Substitutions in a minibinder against ribosomal protein uS5

The target is small ribosomal subunit protein uS5 from Clostridium botulinum.

Target sequence: MRIDPSTLNLKEKVVHINRVAKVVKGGRNFRFSVLVVVGDEAGHVGVGTGKSIEIPEAIRKAIEDAKKNIVEVKTVGTTVPHDIIGKFGKGEVLIMTAKEGTGVIAGGPVRAVLELAGLKDVRAKSKGSNNPTNMVNATIDGLARLRTVEDIAKLRGKTVEEILG

Starting binder sequence: GERVEPLTAEDLAQLGRASPEVARLVEHFRRRGASVAEASLFVKLYISEGLSIDELARYRRDPARFERLYRAAYRAAAQ

Predicted complex (target, then binder):
């Protein structure tokens, strides 16, 4: 089920731009490849890419792509409900709870995802690939799999008090 | 396949027209002897990590230490 981006107050952040050369028959072609994160800072975040010979068009395409890929992020207060490892390709990102006041402690592309998702206190550590696309997608994978105690209670047919109990 | 290359002088100018911060960053380092390739790296680090001119200037003075502190970001921007 796709989240409707038109109902969200989305902000956008460009997190990576590359000039990419491709050898083709008859010479070399160049395109810009842009990685963008969008989010409402209230539990919805998405990532997208765009490619074009013009930077503004690549950014526009990346924003539209990101709007198609928005996920819900379950939170507890200002942090994540539990630790989790997100994975994508060779990318692996450990996402950890943090106490109020810690802030967002993460490398730039991962931090952009966490902040645009609305997390205020969280730690993340990137392992494996240093490819920004893999890191951002790994972060999204982890965030999308977070579950609250309410989610667990519903799954088990119990009240929250029974789960905590 | 595909190969990542540094942003060209024309690319940096295009970004600078859209972003005053990028324009200031490029002018600052280019006046101080940075190559186009080095300016490309600094623009990418500004975009990905939010590093200021002052932080990037420290990098230029001690690149080995800067790379250790920002290893993943440095390598991603250099790709």
């Amino acid at each position: 089920m796709r989240i409707d981006p038109s109902t969200l107050n989305l902000k956008e952040k460009v997190v990576h731009i590359n000039r990419v050369a491709k050898v083709v028959k008859g010479g070399r072609n160049f395109r810009f490849s842009v990685l963008v994160v969008v989010g409402d800072e209230a539990g919805h975040v998405g990532v997208g890419t765009g490619k074009s010979i013009e930077i503004p068009e690549a950014i526009r395409k990346a924003i539209e792509d990101a709007k198609k890929n928005i996920v819900e992020v379950k939170t507890v207060g200002t942090t994540v409900p539990h630790d989790i490892i997100g994975k994508f390709g060779k990318g692996e990102v450990l996402i950890m709870t943090a106490k109020e006041g810690t802030g967002v402690i993460a490398g730039g592309p991962v931090r952009a995802v966490l902040e645009l998702a609305g997390l205020k206190d969280v730690r993340a550590k990137s392992k494996g690939s240093n490819n920004p696309t893999n890191m951002v997608n790994a972060t999204i994978d982890g965030l999308a799999r977070l579950r609250t105690v309410e989610d667990i209670a519903k799954l088990r047919g119990k009240t929250v008090e029974e789960i905590l109990g | 396949g595909e190969r990542v290359e540094p942003l060209t002088a024309e690319d940096l100018a295009q970004l600078g027209r859209a972003s005053p911060e990028v324009a200031r960053l490029v002018e600052h380092f280019r006046r101080r002897g940075a190559s186009v390739a080095e300016a490309s790296l600094f623009v990418k680090l500004y975009i990905s990590e939010g590093l200021s001119i002052d932080e990037l200037a420290r990098y230029r003075r001690d690149p080995a230490r800067f790379e250790r502190l920002y290893r993943a970001a440095y390598r991603a921007a250099a790709q």

Every structure and binding outcome described here is a computational prediction, not a measurement.

The first trial makes Q14R and L15Y in helix 1 of the starting binder, our initial baseline. Q14 rests against target I55 and P56, and L15 against target I17 and I55. The pair is predicted to be strongly deleterious. Y15 keeps the leucine's partners and adds target I59, but R14 holds no steady contact, and binder T8 leaves target R19. A charged arginine may suit this nonpolar patch poorly, or the tyrosine may be too bulky.

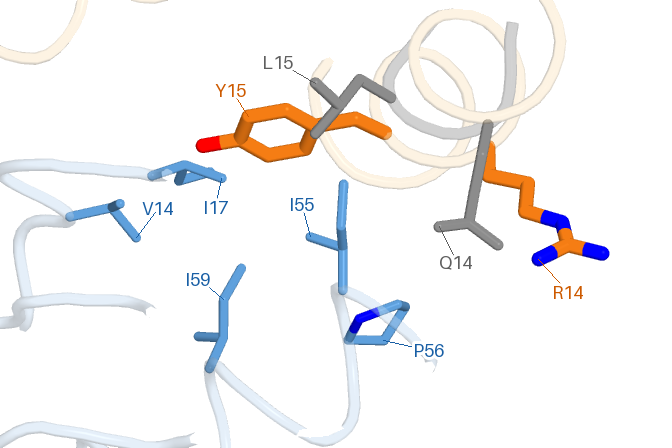
L15Y and Q14R near target I17, I55, P56 and I59, with old side chains gray, new ones orange and target residues blue. Only one of the repeated predictions is pictured each time, with dashes for its possible hydrogen bonds; the description keeps to bonds found in a majority of the models.

Trial 2 combines L15E with K44H in helix 3. The leucine touches target I17 and I55, while the lysine hydrogen-bonds to target N18. The predicted effect is strongly deleterious. The binder can no longer be placed reliably, so its contacts are unknown. Burying a charge between isoleucines and shortening a hydrogen-bond donor are both plausible causes.

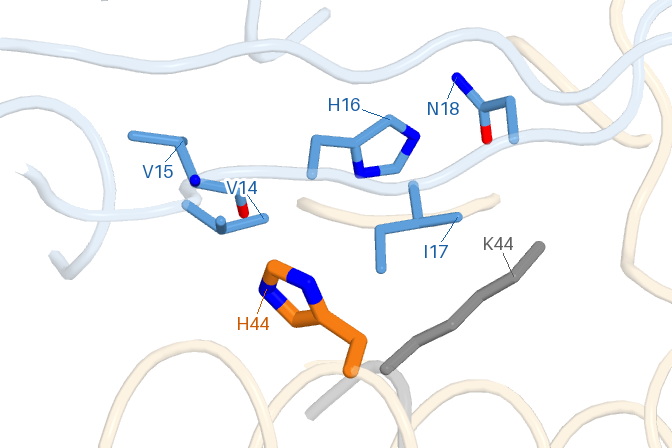
K44H beside target residues V14 through N18.

Trial 3 makes R3E, I47F and L69E. R3, in strand 1, pairs its backbone with target A21; I47, in helix 3, contacts target V14, V15 and I17; L69, in helix 5, has no regular target partner. This set is predicted to be deleterious. E3 keeps the backbone bond and adds a salt bridge to target R28, F47 loses target V15, and E69 stays unengaged. The ring may fit the target strand less well, though the other substitutions could contribute.

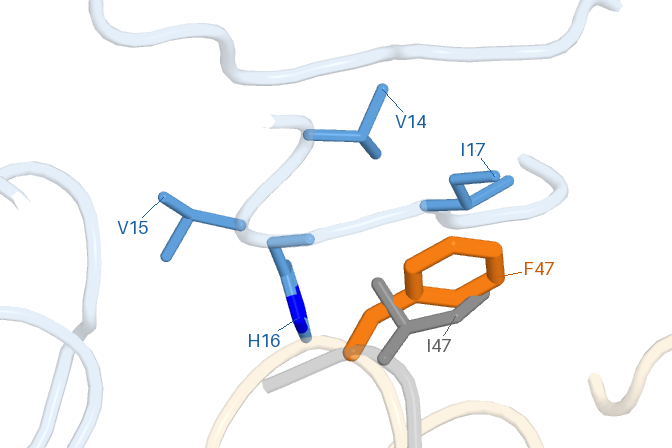
I47F beside target V14, V15, H16 and I17.

Trial 4 introduces E5D, D11S and A77V. Loop residue E5 forms salt bridges with target R19 and R28, bonds to the R19 backbone and touches target A21. D11, in helix 1, pairs with target R19 and lies against F32, while A77, in helix 5, has no lasting contact. Together they are predicted to be strongly deleterious. D5 loses only A21, S11 loses the salt bridge, and V77 grazes target H16 and N18. Removing one of the two acids around target R19 is a likely cost.

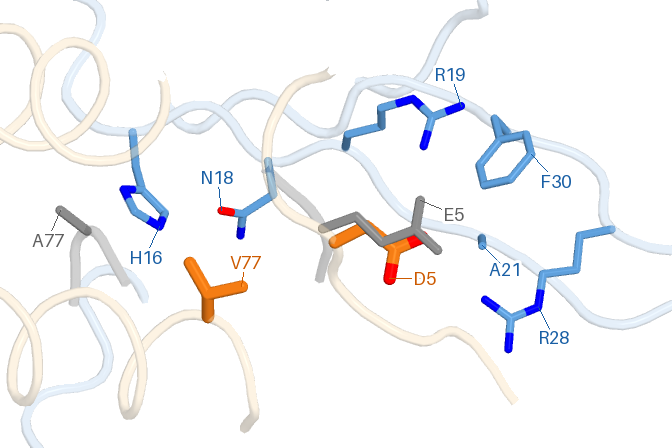
E5D and A77V with target H16, N18, R19, A21 and R28.

Trial 5 pairs L7D with R75Q. Loop residue L7 leans on target F32, and R75, in helix 5, just brushes target N130. The change is strongly deleterious in the prediction, and no dependable binding arrangement emerges. Placing a carboxylate against an aromatic ring is the more plausible problem, though it is not tested alone.

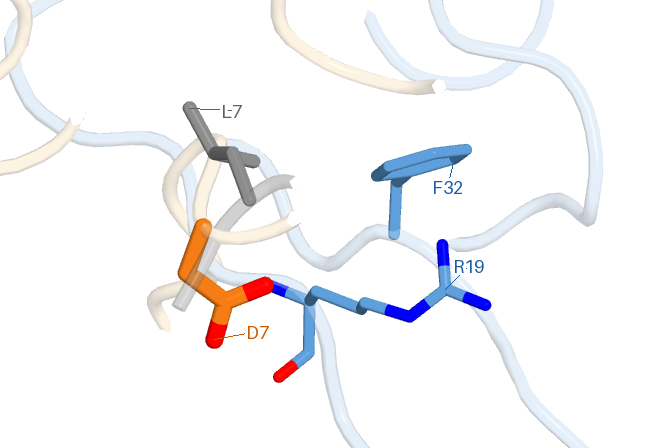
L7D near target R19 and F32, with the variant overlaid on the earlier design's pose.

Trial 6 makes A18L in helix 1 and A37R and A39L in helix 3. None of these alanines steadily touches the target. The combination is predicted to be beneficial, and all three substitutions enter the baseline. L18 now reaches target I55 and P56, although binder L7 leaves target F32. Added nonpolar contact probably helps, but R37 and L39, which remain unengaged, could act indirectly.

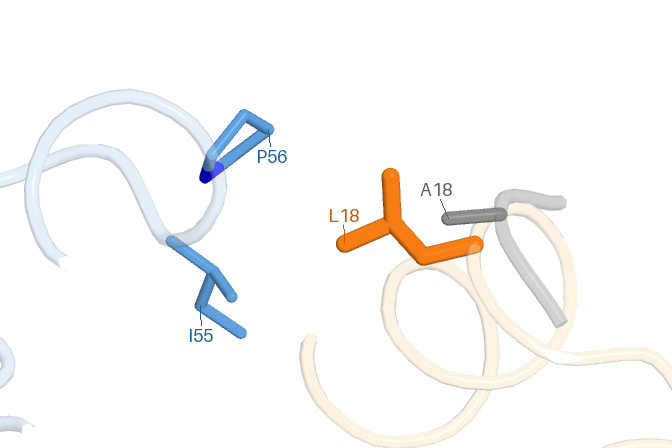
A18L beside target I55 and P56.

Trial 7 tries D11P and K44E. D11 contacts target R19 and F32, and K44 now hydrogen-bonds to target N18 and the I17 backbone. A strongly deleterious effect is predicted. P11 keeps F32 but loses the salt bridge, and E44 only skims the target strand. Proline can distort a helix and glutamate cannot replace lysine as a donor, so either may be responsible.

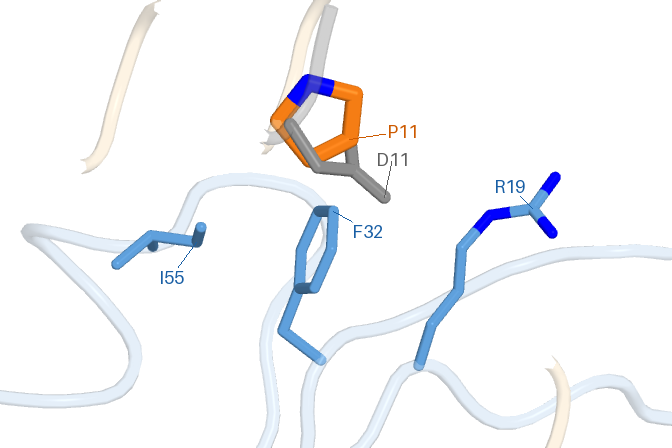
D11P with target R19, F32 and I55.

Trial 8 makes L18H, I47L and R75E. L18 touches target I55 and P56, I47 touches target V14, V15 and I17, and R75 has no steady partner. The result is predicted to be neutral, so the baseline stands. H18 switches to target I59 and a hydrogen bond with target E12, L47 loses I17, and E75 stays free. Gains and losses may roughly cancel.

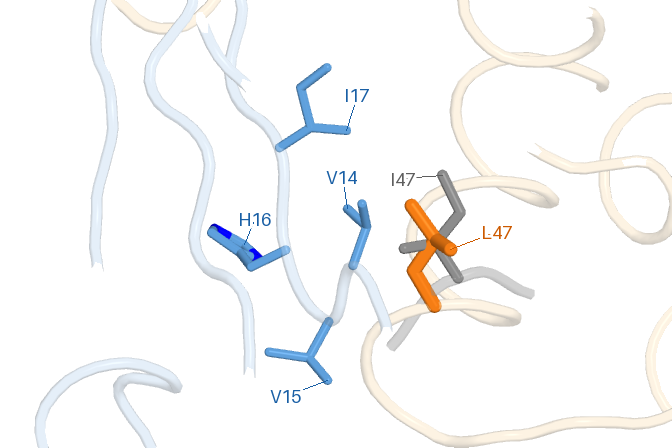
I47L near target V14, V15, H16 and I17.

Trial 9 combines V4L and Q14N. V4, in strand 1, lies against target N18, and Q14 against target I55. These substitutions are predicted to be deleterious. L4 retains its contact, whereas N14 has none that persists. Asparagine may be too short to reach, although a cost from the larger leucine cannot be excluded.

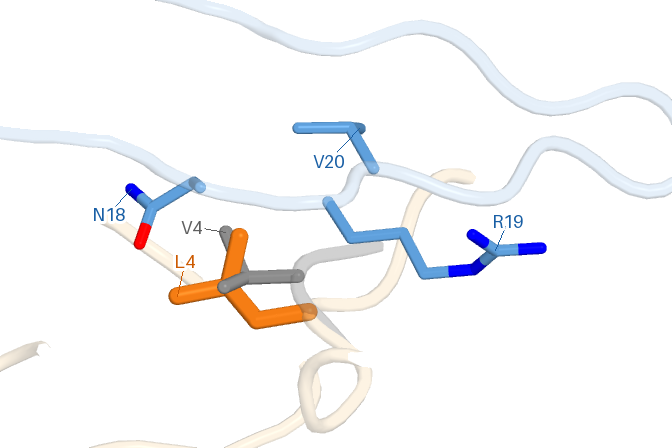
V4L beside target N18, R19 and V20.

Trial 10 makes Y70R and A78L in helix 5, where neither old residue consistently meets the target. The pair is predicted to be beneficial, and both are carried forward. R70 stays unengaged, but L78 settles against target I105 and K125 and makes a backbone hydrogen bond to target R123. Binder Y74 also engages target I105, A106 and the A124 backbone. This new patch appears to outweigh binder L18 losing target I55 and binder I47 losing target I17.

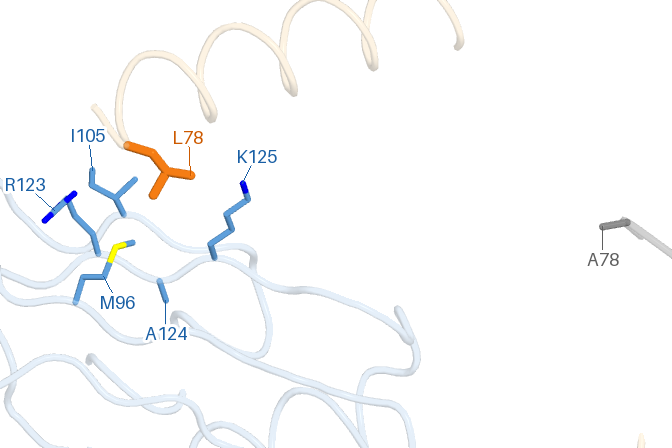
A78L with target M96, I105, R123, A124 and K125, with the old binder overlaid on the new pose.

Trial 11 pairs I47L with S52T. I47 now contacts target V14 and V15, while loop residue S52 has no regular partner. The predicted effect is neutral, and neither substitution is kept. L47 touches the strand only lightly and T52 remains free, but binder S48 gains a backbone bond with target V15, which may offset the looser fit.

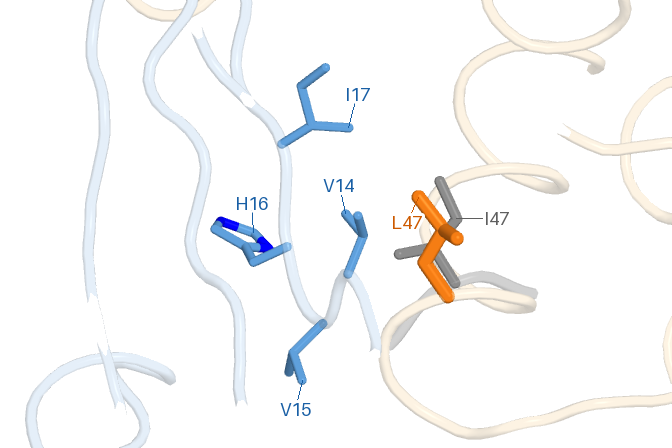
I47L alongside target residues V14 through I17.

Trial 12 introduces R3E, V4D and E49Q. R3 bonds to the target A21 backbone, V4 touches target N18, and E49, in helix 3, hydrogen-bonds to the target G108 backbone. The set is predicted to be strongly deleterious. E3 and D4 keep those contacts, but Q49 loses its bond and binder E2 leaves target K22. The lost bond may matter, as may crowding acids into one short strand.

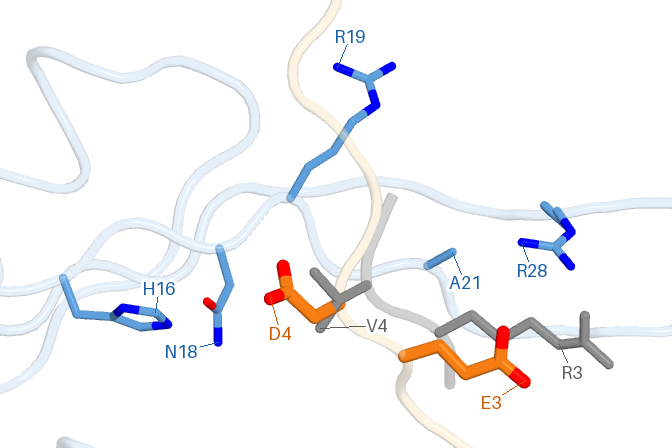
R3E and V4D near target N18, R19, A21 and R28.

Trial 13 makes I47L and L78A. I47 meets target V14 and V15, and L78 meets target I105, K125 and R123. This is predicted to be strongly deleterious. L47 behaves as in trial 11, while A78 and binder Y74 both lose their hold on the target. Since I47L appeared in two neutral trials, the likely cause is removing L78, which seems to anchor helix 5.

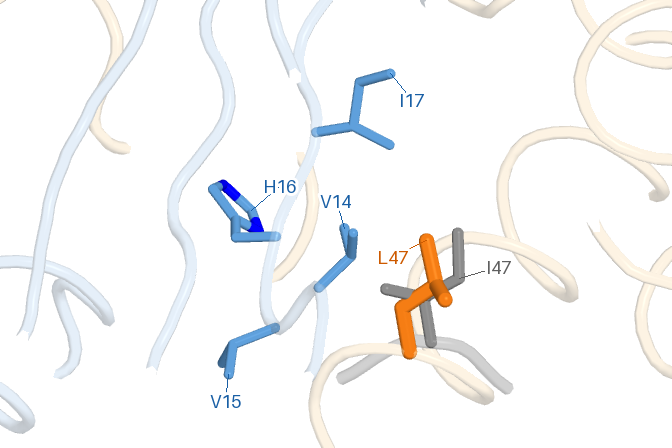
I47L with target V14, V15, H16 and I17.

Trial 14 combines I47V, E49L and Y74L. I47 touches target V14 and V15, E49 bonds to target G108, and Y74 engages target I105, A106 and A124. The predicted outcome is strongly deleterious. V47 keeps its partners and adds target H16, but L49 loses the hydrogen bond, L74 disengages, and binder A77 and L78 both leave target I105. Leucine's side chain can make neither hydrogen bond, which may explain the decline.

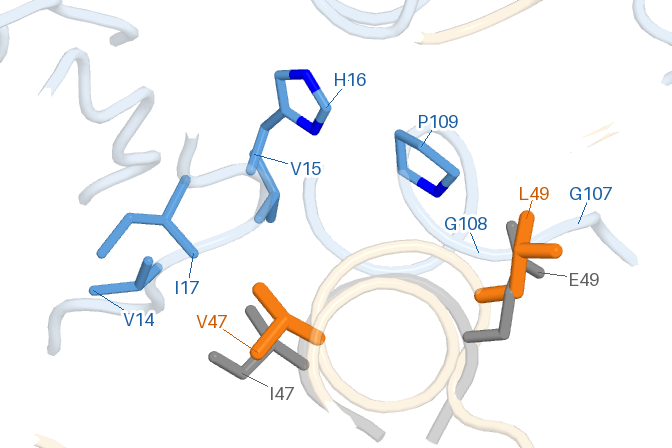
I47V and E49L near target V14 through I17 and G107 through P109.

Trial 15 makes E49H and L78R. E49 bonds to the target G108 backbone, and L78 contacts target I105, K125 and R123. The two are predicted to be strongly deleterious. H49 merely grazes G108, R78 finds no stable partner, and binder Y74 lets go as well. Arginine is probably a poor match for a nonpolar spot flanked by positive charges, though the lost G108 bond could also count.

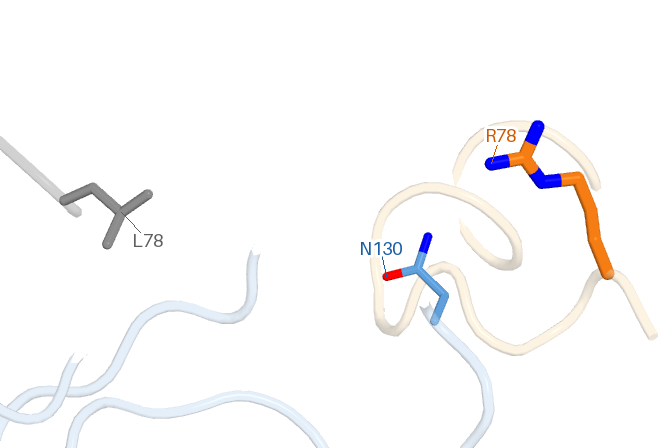
L78R with target N130, with the old binder overlaid on the new pose.

The best design overall comes from trial 10 and carries A18L, A37R, A39L, Y70R and A78L. It is predicted to be far better than the start, and its interface is modelled with confidence.

Final binder sequence: GERVEPLTAEDLAQLGRLSPEVARLVEHFRRRGASVRELSLFVKLYISEGLSIDELARYRRDPARFERLRRAAYRAALQ

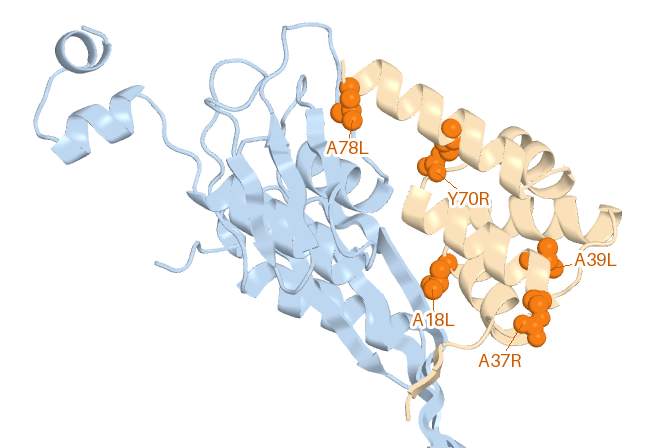
The whole final complex, with the target pale blue, the binder pale orange and side chains that differ from the start as orange spheres.

Against this target, the predictions favor a binder whose first residues pair backbone to backbone with target R19 and A21, with acids at binder positions 5 and 11 around target R19. They favor binder Q14, L15 and L18 over the nonpolar patch at target I55 and P56, although histidine appears tolerable at 18. In helix 3 they favor a long donor, K44, for target N18, isoleucine or leucine at 47 near target V14 and V15, and an acceptor, E49, for the target G108 backbone. In helix 5, aromatic Y74 and nonpolar L78 together cover target I105, with the clearest evidence for L78.

The predictions disfavor variants that put charges at binder positions 4, 7, 15 or 78, remove the acid at 11 or 49, or replace Q14, K44 or Y74 with the residues tried, as well as shrinking L78 to alanine. Because the substitutions come in groups, each single-position preference remains an inference.